# Nanobody substitutions against a Ruminococcus exonuclease domain-containing protein

The target was an exonuclease domain-containing protein from Ruminococcus.

Target sequence: MKYFIDFEAMQFSNEIISVGCVSENGEKFYSLVQPKKAKKITDFITTLTGITYEELDCAPSADKVFSEFYKWVDKTEKLEFFCYGDCDDGFIKSTLKHNITDFYGQCGLSLIKSNLKDYSVSIREHFGINRSIALKKLVEYYRGESIIQNHNSLEDAIYLKEVYENSVNEVVKECPFPEYKSENDKPKIKKLITAESGNVKMEFVSYSRAADWVIADQLSVGDLFDDKTKSKICNRIKKAAEKSKQYFGYNWIVENKV

Starting nanobody, numbered sequentially along the chain: EVQLVESGGGLVQPGGSLRLSCAASGRTESIDAMGWFRQAPGKGRELVASIFRSGDVTYYPDSVEGRFTISRDNAKRMVYLQMNSLRAEDTAVYYCAALVVRKGRPVEEYWGQGTQVTVSS

Structure prediction before any mutation:
């Protein structure tokens, strides 16, 4: 039996706060998961996922969620859990260490961990590339249309299932994704983006690079591949510069270099 | 019903080894997972290893990883815990547990009575 699974987690503790899973047959599991310190959810995680402190404070315990998950899974001889990216193993380990106290809940998370496969590795091999491709871009590629990704763990698990089904038997002759370039023939004005706070000054060659810096300062590495969140941060930096307002505790200055 | 009987506990010097055994009897064909737990005086019960029906090892806490190994002999209906490089903090009562999960029924947990492991210089 093949399952497609995704987690959302606390920014610093890496404790799981939601789980979404879909079977190859379309059967679904979704729950929020109460962390030890629900009051420590960051504004960034709430903005990214829509998950609030109030929801987490009323959410079922990790023991409850993962015991029900264990009962729900069809435990066939060949059991596989596909995830997308290398951060989910760390989220499982943190939750096993800090939140699980009973045998039944242990079995739920350990079943996942023992059978976990990062499909992003298979995607890199499938397209013959050495970098990650965002799950959103893969879905848009196979559908031929743009999507809105809401960072819901069940929604992302369903997207991963779709990507698997389109990619698993596909024959690729040329990679459809750019390796190291996305240049257009259009002339572009060069920009210098500066973030200032007190005696601290940071310079970036693009909004994308500035957004990468903001993301790296506030999040674990695993969340850096979400193009929707990065685009929103780019827009916030751009608006802060245009309106002479602070964002992320900095004054933002944009200079056109022609 | 399932009955579990632990054996192999005792006194051992630091750096020594012990092998715990858990004999399962009764309706053992319905067991989904088995595990070893320990409880030190004044502390809560702690999982040290678990194994699924398929024979996959599920978890070792950092405190025992690389030192403890769980294994199963399905023909003998036995689960073992090999404990190497024992430390004073490994002193506890060790419990075998079994989990029975059936669709449309409450989960059933079965526990042995425990076996004492003492690591003393």
């Amino acid at each position: 039996m093949k399952y497609f699974i995704d987690f959302e987690a606390m920014q610093f503790s890496n404790e799981i706060i939601s789980v979404g899973c879909v079977s190859e047959n379309g059967e679904k599991f979704y729950s929020l998961v109460q962390p030890k310190k629900a009051k420590k959810i960051t504004d960034f995680i709430t903005t990214l996922t829509g998950i609030t402190y109030e929801e987490l404070d009323c959410a079922p315990s990790a023991d409850k969620v993962f015991s029900e998950f264990y009962k729900w899974v069809d435990k066939t001889e060949k059991l596989e859990f596909f995830c997308y990216g290398d951060c989910d193993d760390g989220f499982i380990k943190s939750t096993l260490k800090h939140n699980i106290t009973d045998f039944y809940g242990q079995c739920g998370l350990s079943l996942i961990k023992s059978n976990l496969k990062d499909y992003s590795v298979s995607i890199r091999e499938h397209f013959g590339i050495n970098r990650s491709i965002a799950l959103k871009k893969l879905v848009e590629y196979y559908r031929g249309e743009s999507i809105i990704q809401n960072h819901n763990s069940l929604e992302d698990a369903i997207y991963l299932k779709e990507v698997y089904e389109n990619s698993v038997n596909e024959v690729v002759k040329e990679c459809p994704f750019p390796e190291y370039k996305s240049e257009n023939d259009k002339p572009k004005i060069k920009k210098l983006i500066t973030a200032e706070s007190g005696n601290v000054k940071m310079e970036f060659v693009s909004y994308s690079r500035a957004a990468d810096w903001v993301i790296a300062d506030q999040l674990s590495v695993g969340d850096l591949f979400d193009d929707k969140t990065k685009s929103k941060i780019c827009n916030r930096i751009k608006k802060a510069a245009e309106k002479s307002k602070q964002y992320f505790g900095y004054n933002w200055i944009v200079e056109n270099k022609v | 019903e399932v009955q579990l009987v632990e054996s192999g506990g005792g006194l051992v010097q630091p750096g020594g080894s012990l092998r715990l055994s858990c004999a399962a009897s009764g309706r053992t064909e319905s067991i989904d997972a088995m595990g070893w737990f320990r409880q030190a005086p004044g502390k809560g019960r702690e999982l040290v290893a678990s194994i699924f029906r398929s024979g996959d090892v599920t978890y070792y806490p950092d405190s025992v990883e690389g030192r403890f190994t769980i294994s199963r002999d399905n023909a003998k209906r036995m689960v073992y815990l090999q404990m190497n490089s024992l430390r004073a903090e490994d002193t506890a009562v060790y419990y075998c547990a079994a989990l029975v999960v059936r669709k449309g029924r409450p989960v059933e947990e079965y526990w042995g009575q425990g076996t004492q492991v003492t690591v003393s210089s």

All structures and binding changes here were computed, and none was measured.

## CDR1 and CDR3 around target Tyr70

The first variant put serine in place of the nanobody's Asp32, which hydrogen-bonded to and lay against target Tyr70, and threonine in place of Val101, which touched target Lys71 and Tyr104. With these substitutions, the predicted complex was far weaker. No reliable binding position emerged. Serine may have been too short to reach the tyrosine, or threonine too polar for its surroundings.

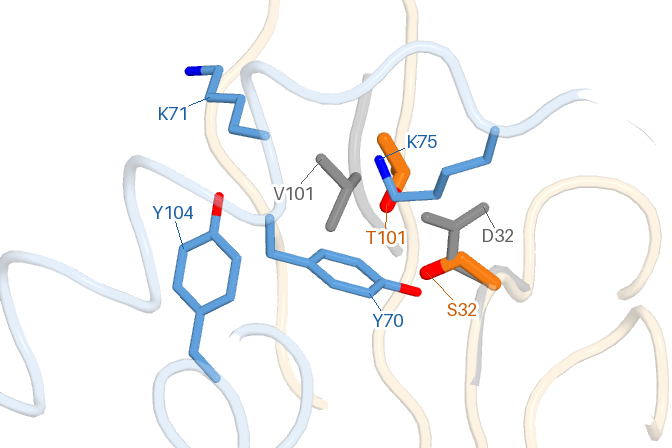
Serine for Asp32 and threonine for Val101, overlaid on the parent pose near target Tyr70, Lys71 and Tyr104, with old side chains gray, new ones orange and target residues blue. Each close-up shows one of several predicted models, with close polar atoms joined by dashes; a bond that most other predictions lack is treated as absent in the text.

Next came alanine in place of Val101, serine in place of Lys103 and phenylalanine in place of Glu108. Only the valine had steady target contacts. Predicted binding went down sharply, and the nanobody could not be placed with confidence. Alanine offers less surface to target Lys71 and Tyr104, though the other substitutions could also have disturbed CDR3.

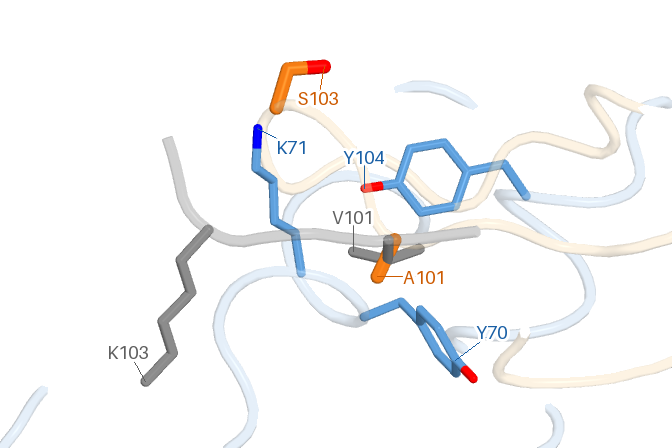
Alanine for Val101 and serine for Lys103, overlaid on the parent pose near target Tyr70, Lys71 and Tyr104.

## CDR2 and the nonpolar surface at target Phe103

The third variant had isoleucine in place of Val57, leucine in place of Arg102 and leucine in place of Glu109. The old residues only grazed the target, at Ser114, at Lys71, and at Phe103 and Tyr104, respectively. It outperformed the starting nanobody in the prediction and became the parent sequence. Ile57 rested on target Ser110 and Lys113, Leu109 covered target Phe103 and Tyr104, and Leu102 had no steady partner. Added nonpolar contact plausibly helped, since leucine suits aromatic rings better than a charged glutamate does.

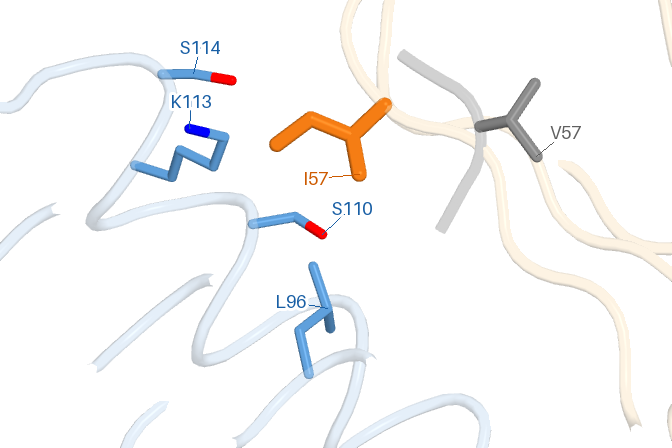
Isoleucine for Val57 near target Ser110, Lys113 and Ser114, with the old binder overlaid on the new pose.

Proline then went in place of Asp32, isoleucine in place of Asp56 and valine in place of Ile57. These residues had, respectively, hydrogen-bonded to target Tyr70, brushed target Ser114, and leaned on target Ser110 and Lys113. Under this set, modelled binding was much worse, with no dependable pose. Proline cannot make the aspartate's hydrogen bond and restricts the backbone, so it was one suspect.

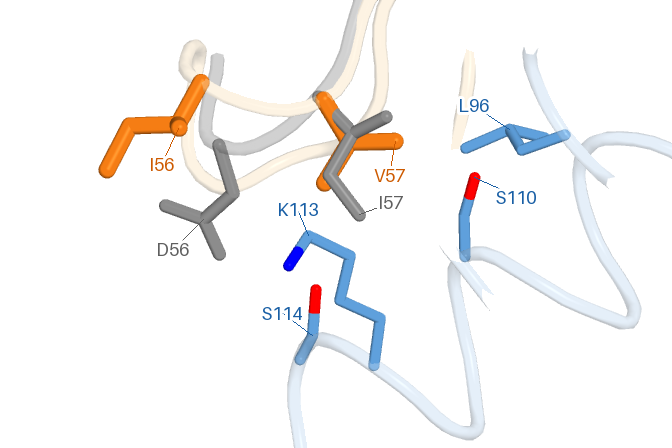
Valine for Ile57 and isoleucine for Asp56, overlaid on the parent pose near target Ser110, Lys113 and Ser114.

Another variant carried methionine in place of Tyr59, phenylalanine in place of Leu99 and tyrosine in place of Val107. Tyr59 had touched target Gln106, Leu99 had nestled among target Tyr70, Phe103, Tyr104 and Cys107, and Val107 had met target Tyr70 and Tyr104. Once these were introduced, the computed complex was far weaker and its arrangement uncertain. The added rings may have crowded an already aromatic site.

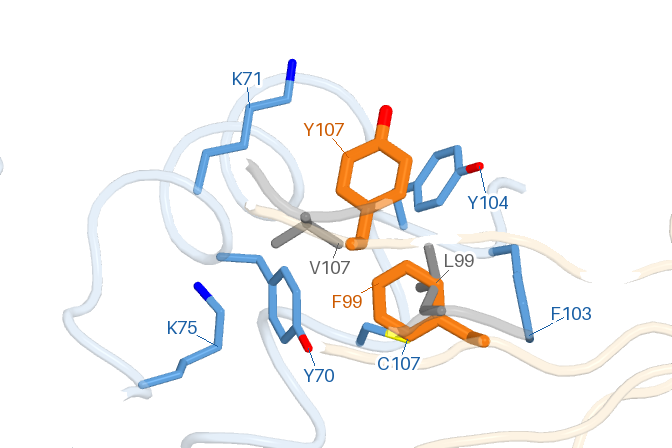
Phenylalanine for Leu99 and tyrosine for Val107 near target Tyr70, Phe103, Tyr104 and Cys107.

The sixth variant used methionine in place of Asp32, threonine in place of Ala97 and isoleucine in place of Leu99. This altered the hydrogen-bond partner of target Tyr70, a faint contact with target Phe103, and the leucine among the target's rings. Predicted binding fell steeply, leaving no credible pose. Isoleucine branches closer to the backbone than leucine and may have fitted poorly, while methionine gave up the carboxylate.

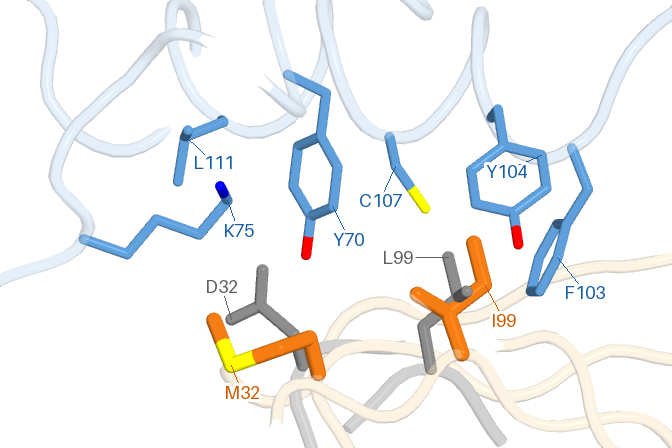
Isoleucine for Leu99 and methionine for Asp32 near target Tyr70, Phe103, Tyr104 and Cys107.

## Along the target helix from Gln106 to Ser114

Asparagine went in place of Phe52, which lay on target Cys107, Ser110 and Leu111, and threonine in place of Tyr59, beside target Gln106. This pair was predicted to beat the parent sequence and was carried forward. Asn52 hydrogen-bonded to target Ser114, Thr59 both touched and hydrogen-bonded to target Gln106, and the nanobody's Ala33 gained contact with target Cys107. The helix's polar side chains apparently offered enough to offset the lost ring.

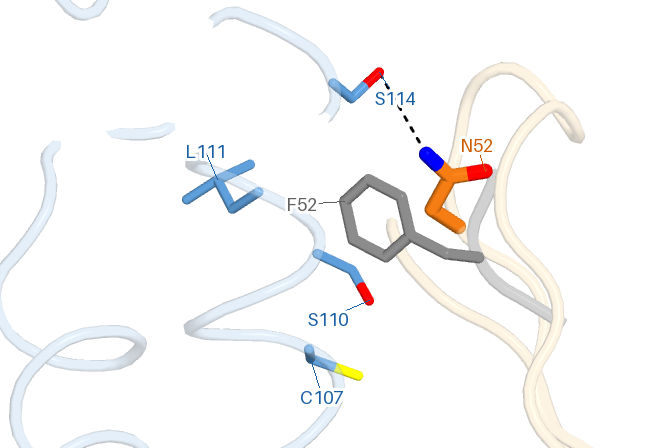
Asparagine for Phe52 near target Cys107, Ser110, Leu111 and Ser114.

The next set was lysine in place of Ser50, asparagine in place of Asp56 and phenylalanine in place of Leu109. Ser50 had touched target Phe103 and hydrogen-bonded to target Gln106, Asp56 had hydrogen-bonded to target Ser114, and Leu109 had covered target Phe103 and Tyr104. Under these substitutions, expected binding was much worse, and no convincing complex formed. A long, charged lysine may have lacked room where serine had sat.

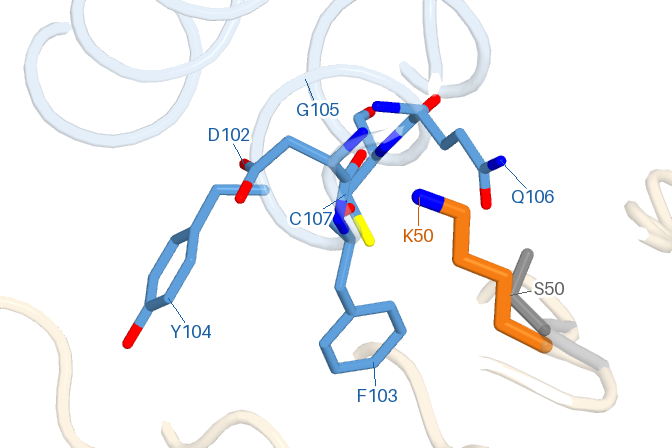
Lysine for Ser50, overlaid on the parent pose near target Phe103, Gln106 and Cys107.

## Target Tyr70, Phe103 and their neighbours

The ninth variant had asparagine in place of Asp32 and threonine in place of Val107, residues that respectively hydrogen-bonded to and rested on target Tyr70. With both introduced, the predicted complex was far weaker and had no trustworthy orientation. Both nearly preserved side-chain shape, suggesting that the aspartate's charge, the valine's nonpolar character or both mattered.

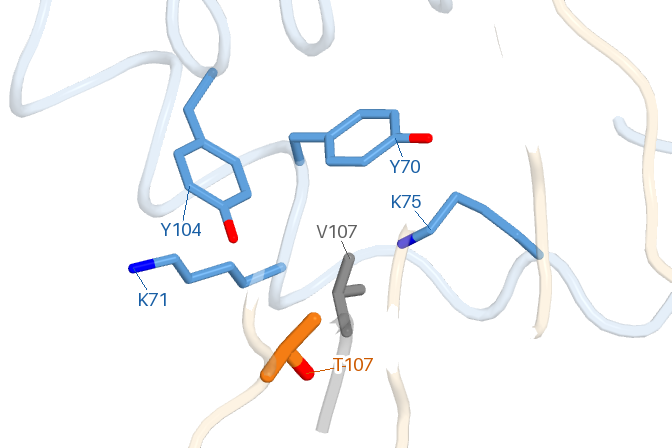
Threonine for Val107 near target Tyr70, Lys71, Lys75 and Tyr104.

Phenylalanine in place of Met34 and leucine in place of Gly35, both at the fringe of target Phe103, came with serine in place of Thr59, the partner of target Gln106. Computed binding dropped a long way, and the pose was unresolved. Position 34 usually points into a nanobody's core, so extra bulk there or at Gly35 might have distorted the binding face.

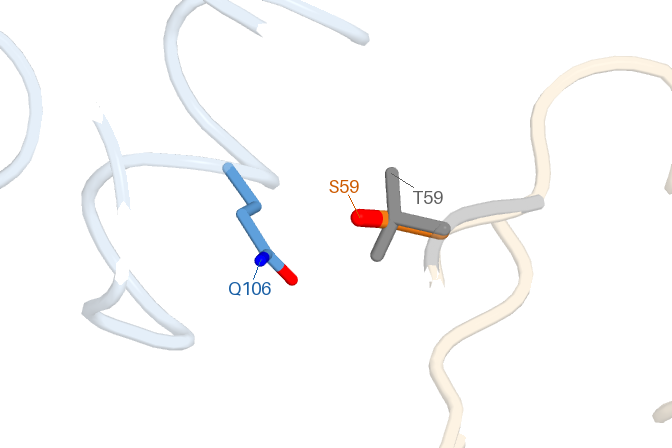
Serine for Thr59, overlaid on the parent pose beside target Gln106.

Then came valine in place of Asp32, arginine in place of Thr59 and isoleucine in place of Leu99. The first two had hydrogen-bonded to target Tyr70 and Gln106, respectively, and the leucine had sat among the target's rings. The variant fell far short of the parent sequence in the prediction, with no reliable placement. Like the sixth variant, it removed Asp32 and Leu99 together, leaving their roles entangled.

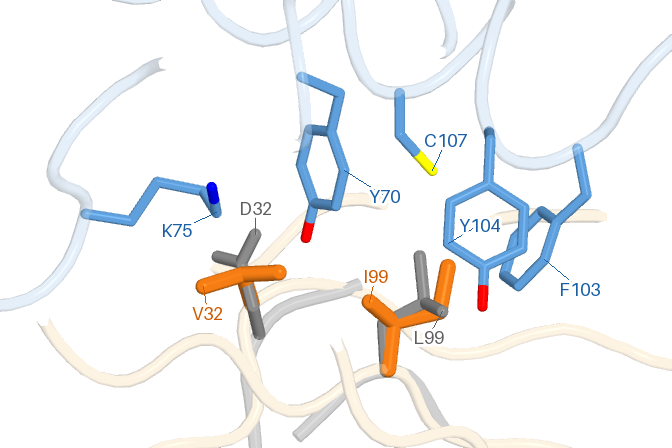
Isoleucine for Leu99 and valine for Asp32, overlaid on the parent pose near target Tyr70, Phe103 and Tyr104.

The twelfth variant put leucine in place of Ala33, which touched target Phe103 and Cys107, histidine in place of Asn52, which hydrogen-bonded to target Ser114, and phenylalanine in place of the central Leu99. Under this combination, modelled binding was worse. The nanobody shifted: Leu33 met target Phe103 and Gln106, while His52 touched target Leu96 and hydrogen-bonded to target Gln106. Phe99 kept target Tyr70 and Cys107 but traded Phe103 and Tyr104 for Leu111, and Asp32 switched its hydrogen bond to target Ser110. The larger side chains probably pushed the surfaces out of register.

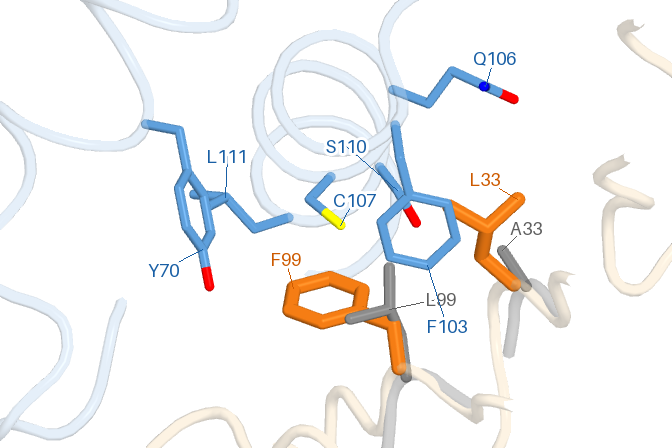
Phenylalanine for Leu99 and leucine for Ala33 near target Tyr70, Phe103 and Cys107, with the old binder overlaid on the new pose.

## The CDR2 face and the flanking loops

Serine in place of Glu29 and aspartate in place of Pro106, neither in steady contact with the target, accompanied phenylalanine in place of Asn52, the partner of target Ser114. When these were introduced, the predicted complex was tighter, making this the parent sequence. The restored Phe52 spread across target Cys107, Ser110, Leu111 and Ser114. Ser29 and Asp106 had no steady partners, but the nanobody's Gly104 formed a backbone-to-backbone hydrogen bond with target Lys75. Its Arg105 also gained a salt bridge to target Glu27 and a hydrogen bond to the backbone of target Trp72. Removing proline may have let CDR3 settle there, although no substitution was tested alone.

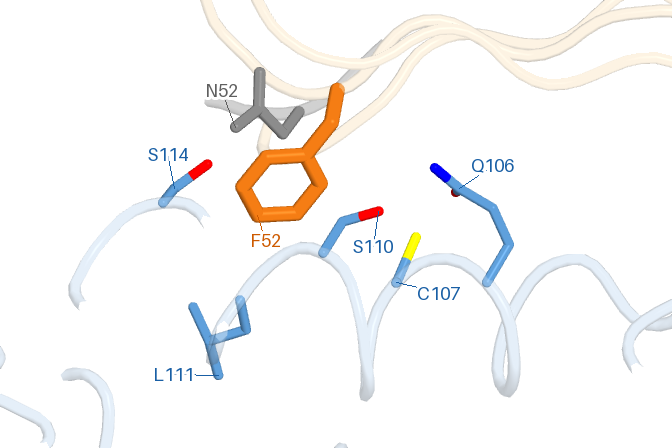
Phenylalanine for Asn52 near target Cys107, Ser110, Leu111 and Ser114.

Glycine then went in place of Ser30, which had no steady contact, and in place of Ala33, which touched target Phe103, along with tyrosine in place of Thr59, next to target Gln106. Predicted binding went up, and this became the parent sequence. Gly30 stayed free of steady contacts, Gly33 only skimmed target Phe103 and Cys107, and Tyr59 lay against target Gln106. These contacts did not explain the gain.

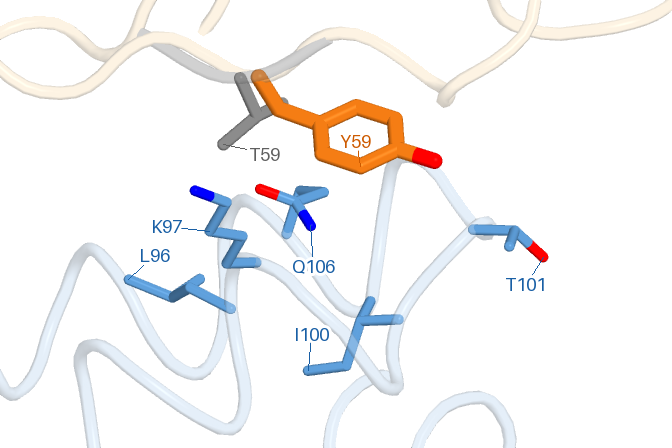
Tyrosine for Thr59 near target Leu96, Ile100 and Gln106.

Another variant had alanine in place of Gly33, glycine in place of Arg53 and aspartate in place of Ile57. Gly33 had skimmed target Phe103 and Cys107, Arg53 had no steady partner, and Ile57 had rested on target Ser110 and Lys113. It underperformed the parent sequence in the prediction. Asp57 nevertheless formed a salt bridge with target Lys113 and a hydrogen bond with target Ser114. Ala33 touched target Phe103 and Gly53 had no steady contact, while Asp32 stopped lying against target Tyr70. The new polar bonds may not have repaid the cost of stripping water from charged groups.

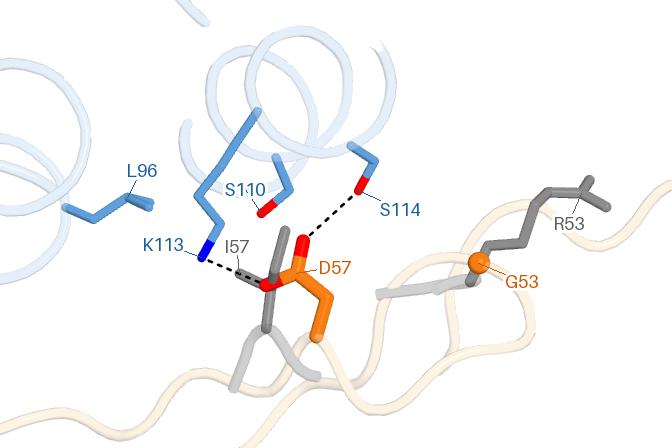
Aspartate for Ile57 and glycine for Arg53 near target Ser110, Lys113 and Ser114.

Isoleucine in place of Gly35 and leucine in place of Ala98, both marginal contacts of target Phe103, were combined with leucine in place of Tyr59, beside target Gln106. Under these substitutions, computed binding was far worse. Ile35 pressed on target Phe103, Leu59 kept target Gln106, and Leu98 had no steady contact. However, the nanobody's Leu47 and Leu109 lost target Phe103, and Leu99 lost target Cys107. Bulk at position 35 may have displaced better contacts.

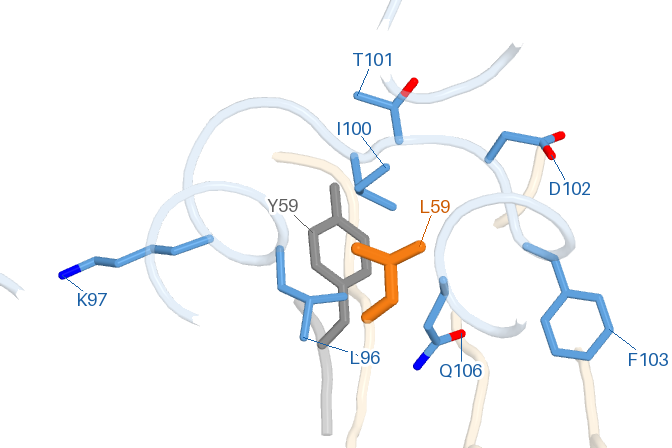
Leucine for Tyr59 near target Leu96, Phe103 and Gln106.

## What this target wants from a binder

The best design was the fourteenth variant, predicted to bind far better than the start, with a confidently modelled interface. It had gained Ser29, Gly30, Gly33, Ile57, Leu102, Asp106 and Leu109, while Phe52 and Tyr59 had returned to their starting identities.

Final sequence: EVQLVESGGGLVQPGGSLRLSCAASGRTSGIDGMGWFRQAPGKGRELVASIFRSGDITYYPDSVEGRFTISRDNAKRMVYLQMNSLRAEDTAVYYCAALVVLKGRDVELYWGQGTQVTVSS

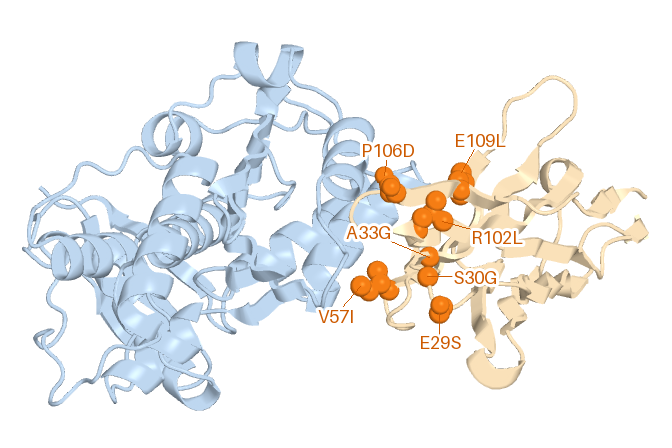
The final complex, with the target pale blue, the nanobody pale orange and side chains differing from the start as orange spheres.

The predictions favored a snug, largely nonpolar fit around target Tyr70, Phe103, Tyr104 and Cys107. The nanobody's Leu99 sat at its centre, with Val107 on target Tyr70 and Leu109 on target Phe103 and Tyr104. Phe37, Leu47 and the small Ser50 completed the cover over target Phe103, and Asp32 hydrogen-bonded to target Tyr70.

Along the target's Gln106 to Ser114 stretch, the favored design used Phe52, Ile57 and Tyr59, although asparagine at 52 and threonine at 59 also worked as a pair. At the edge, Val101 and the Gly104 backbone met target Lys75, while Arg105 supplied a positive charge for target Glu27.

The predictions argued against replacing the nanobody's Asp32, Leu99, Val101 or Val107, putting large side chains at 33, 35 or 50, or assuming that a new salt bridge must help. Because substitutions always came in groups, each of these preferences remained an inference.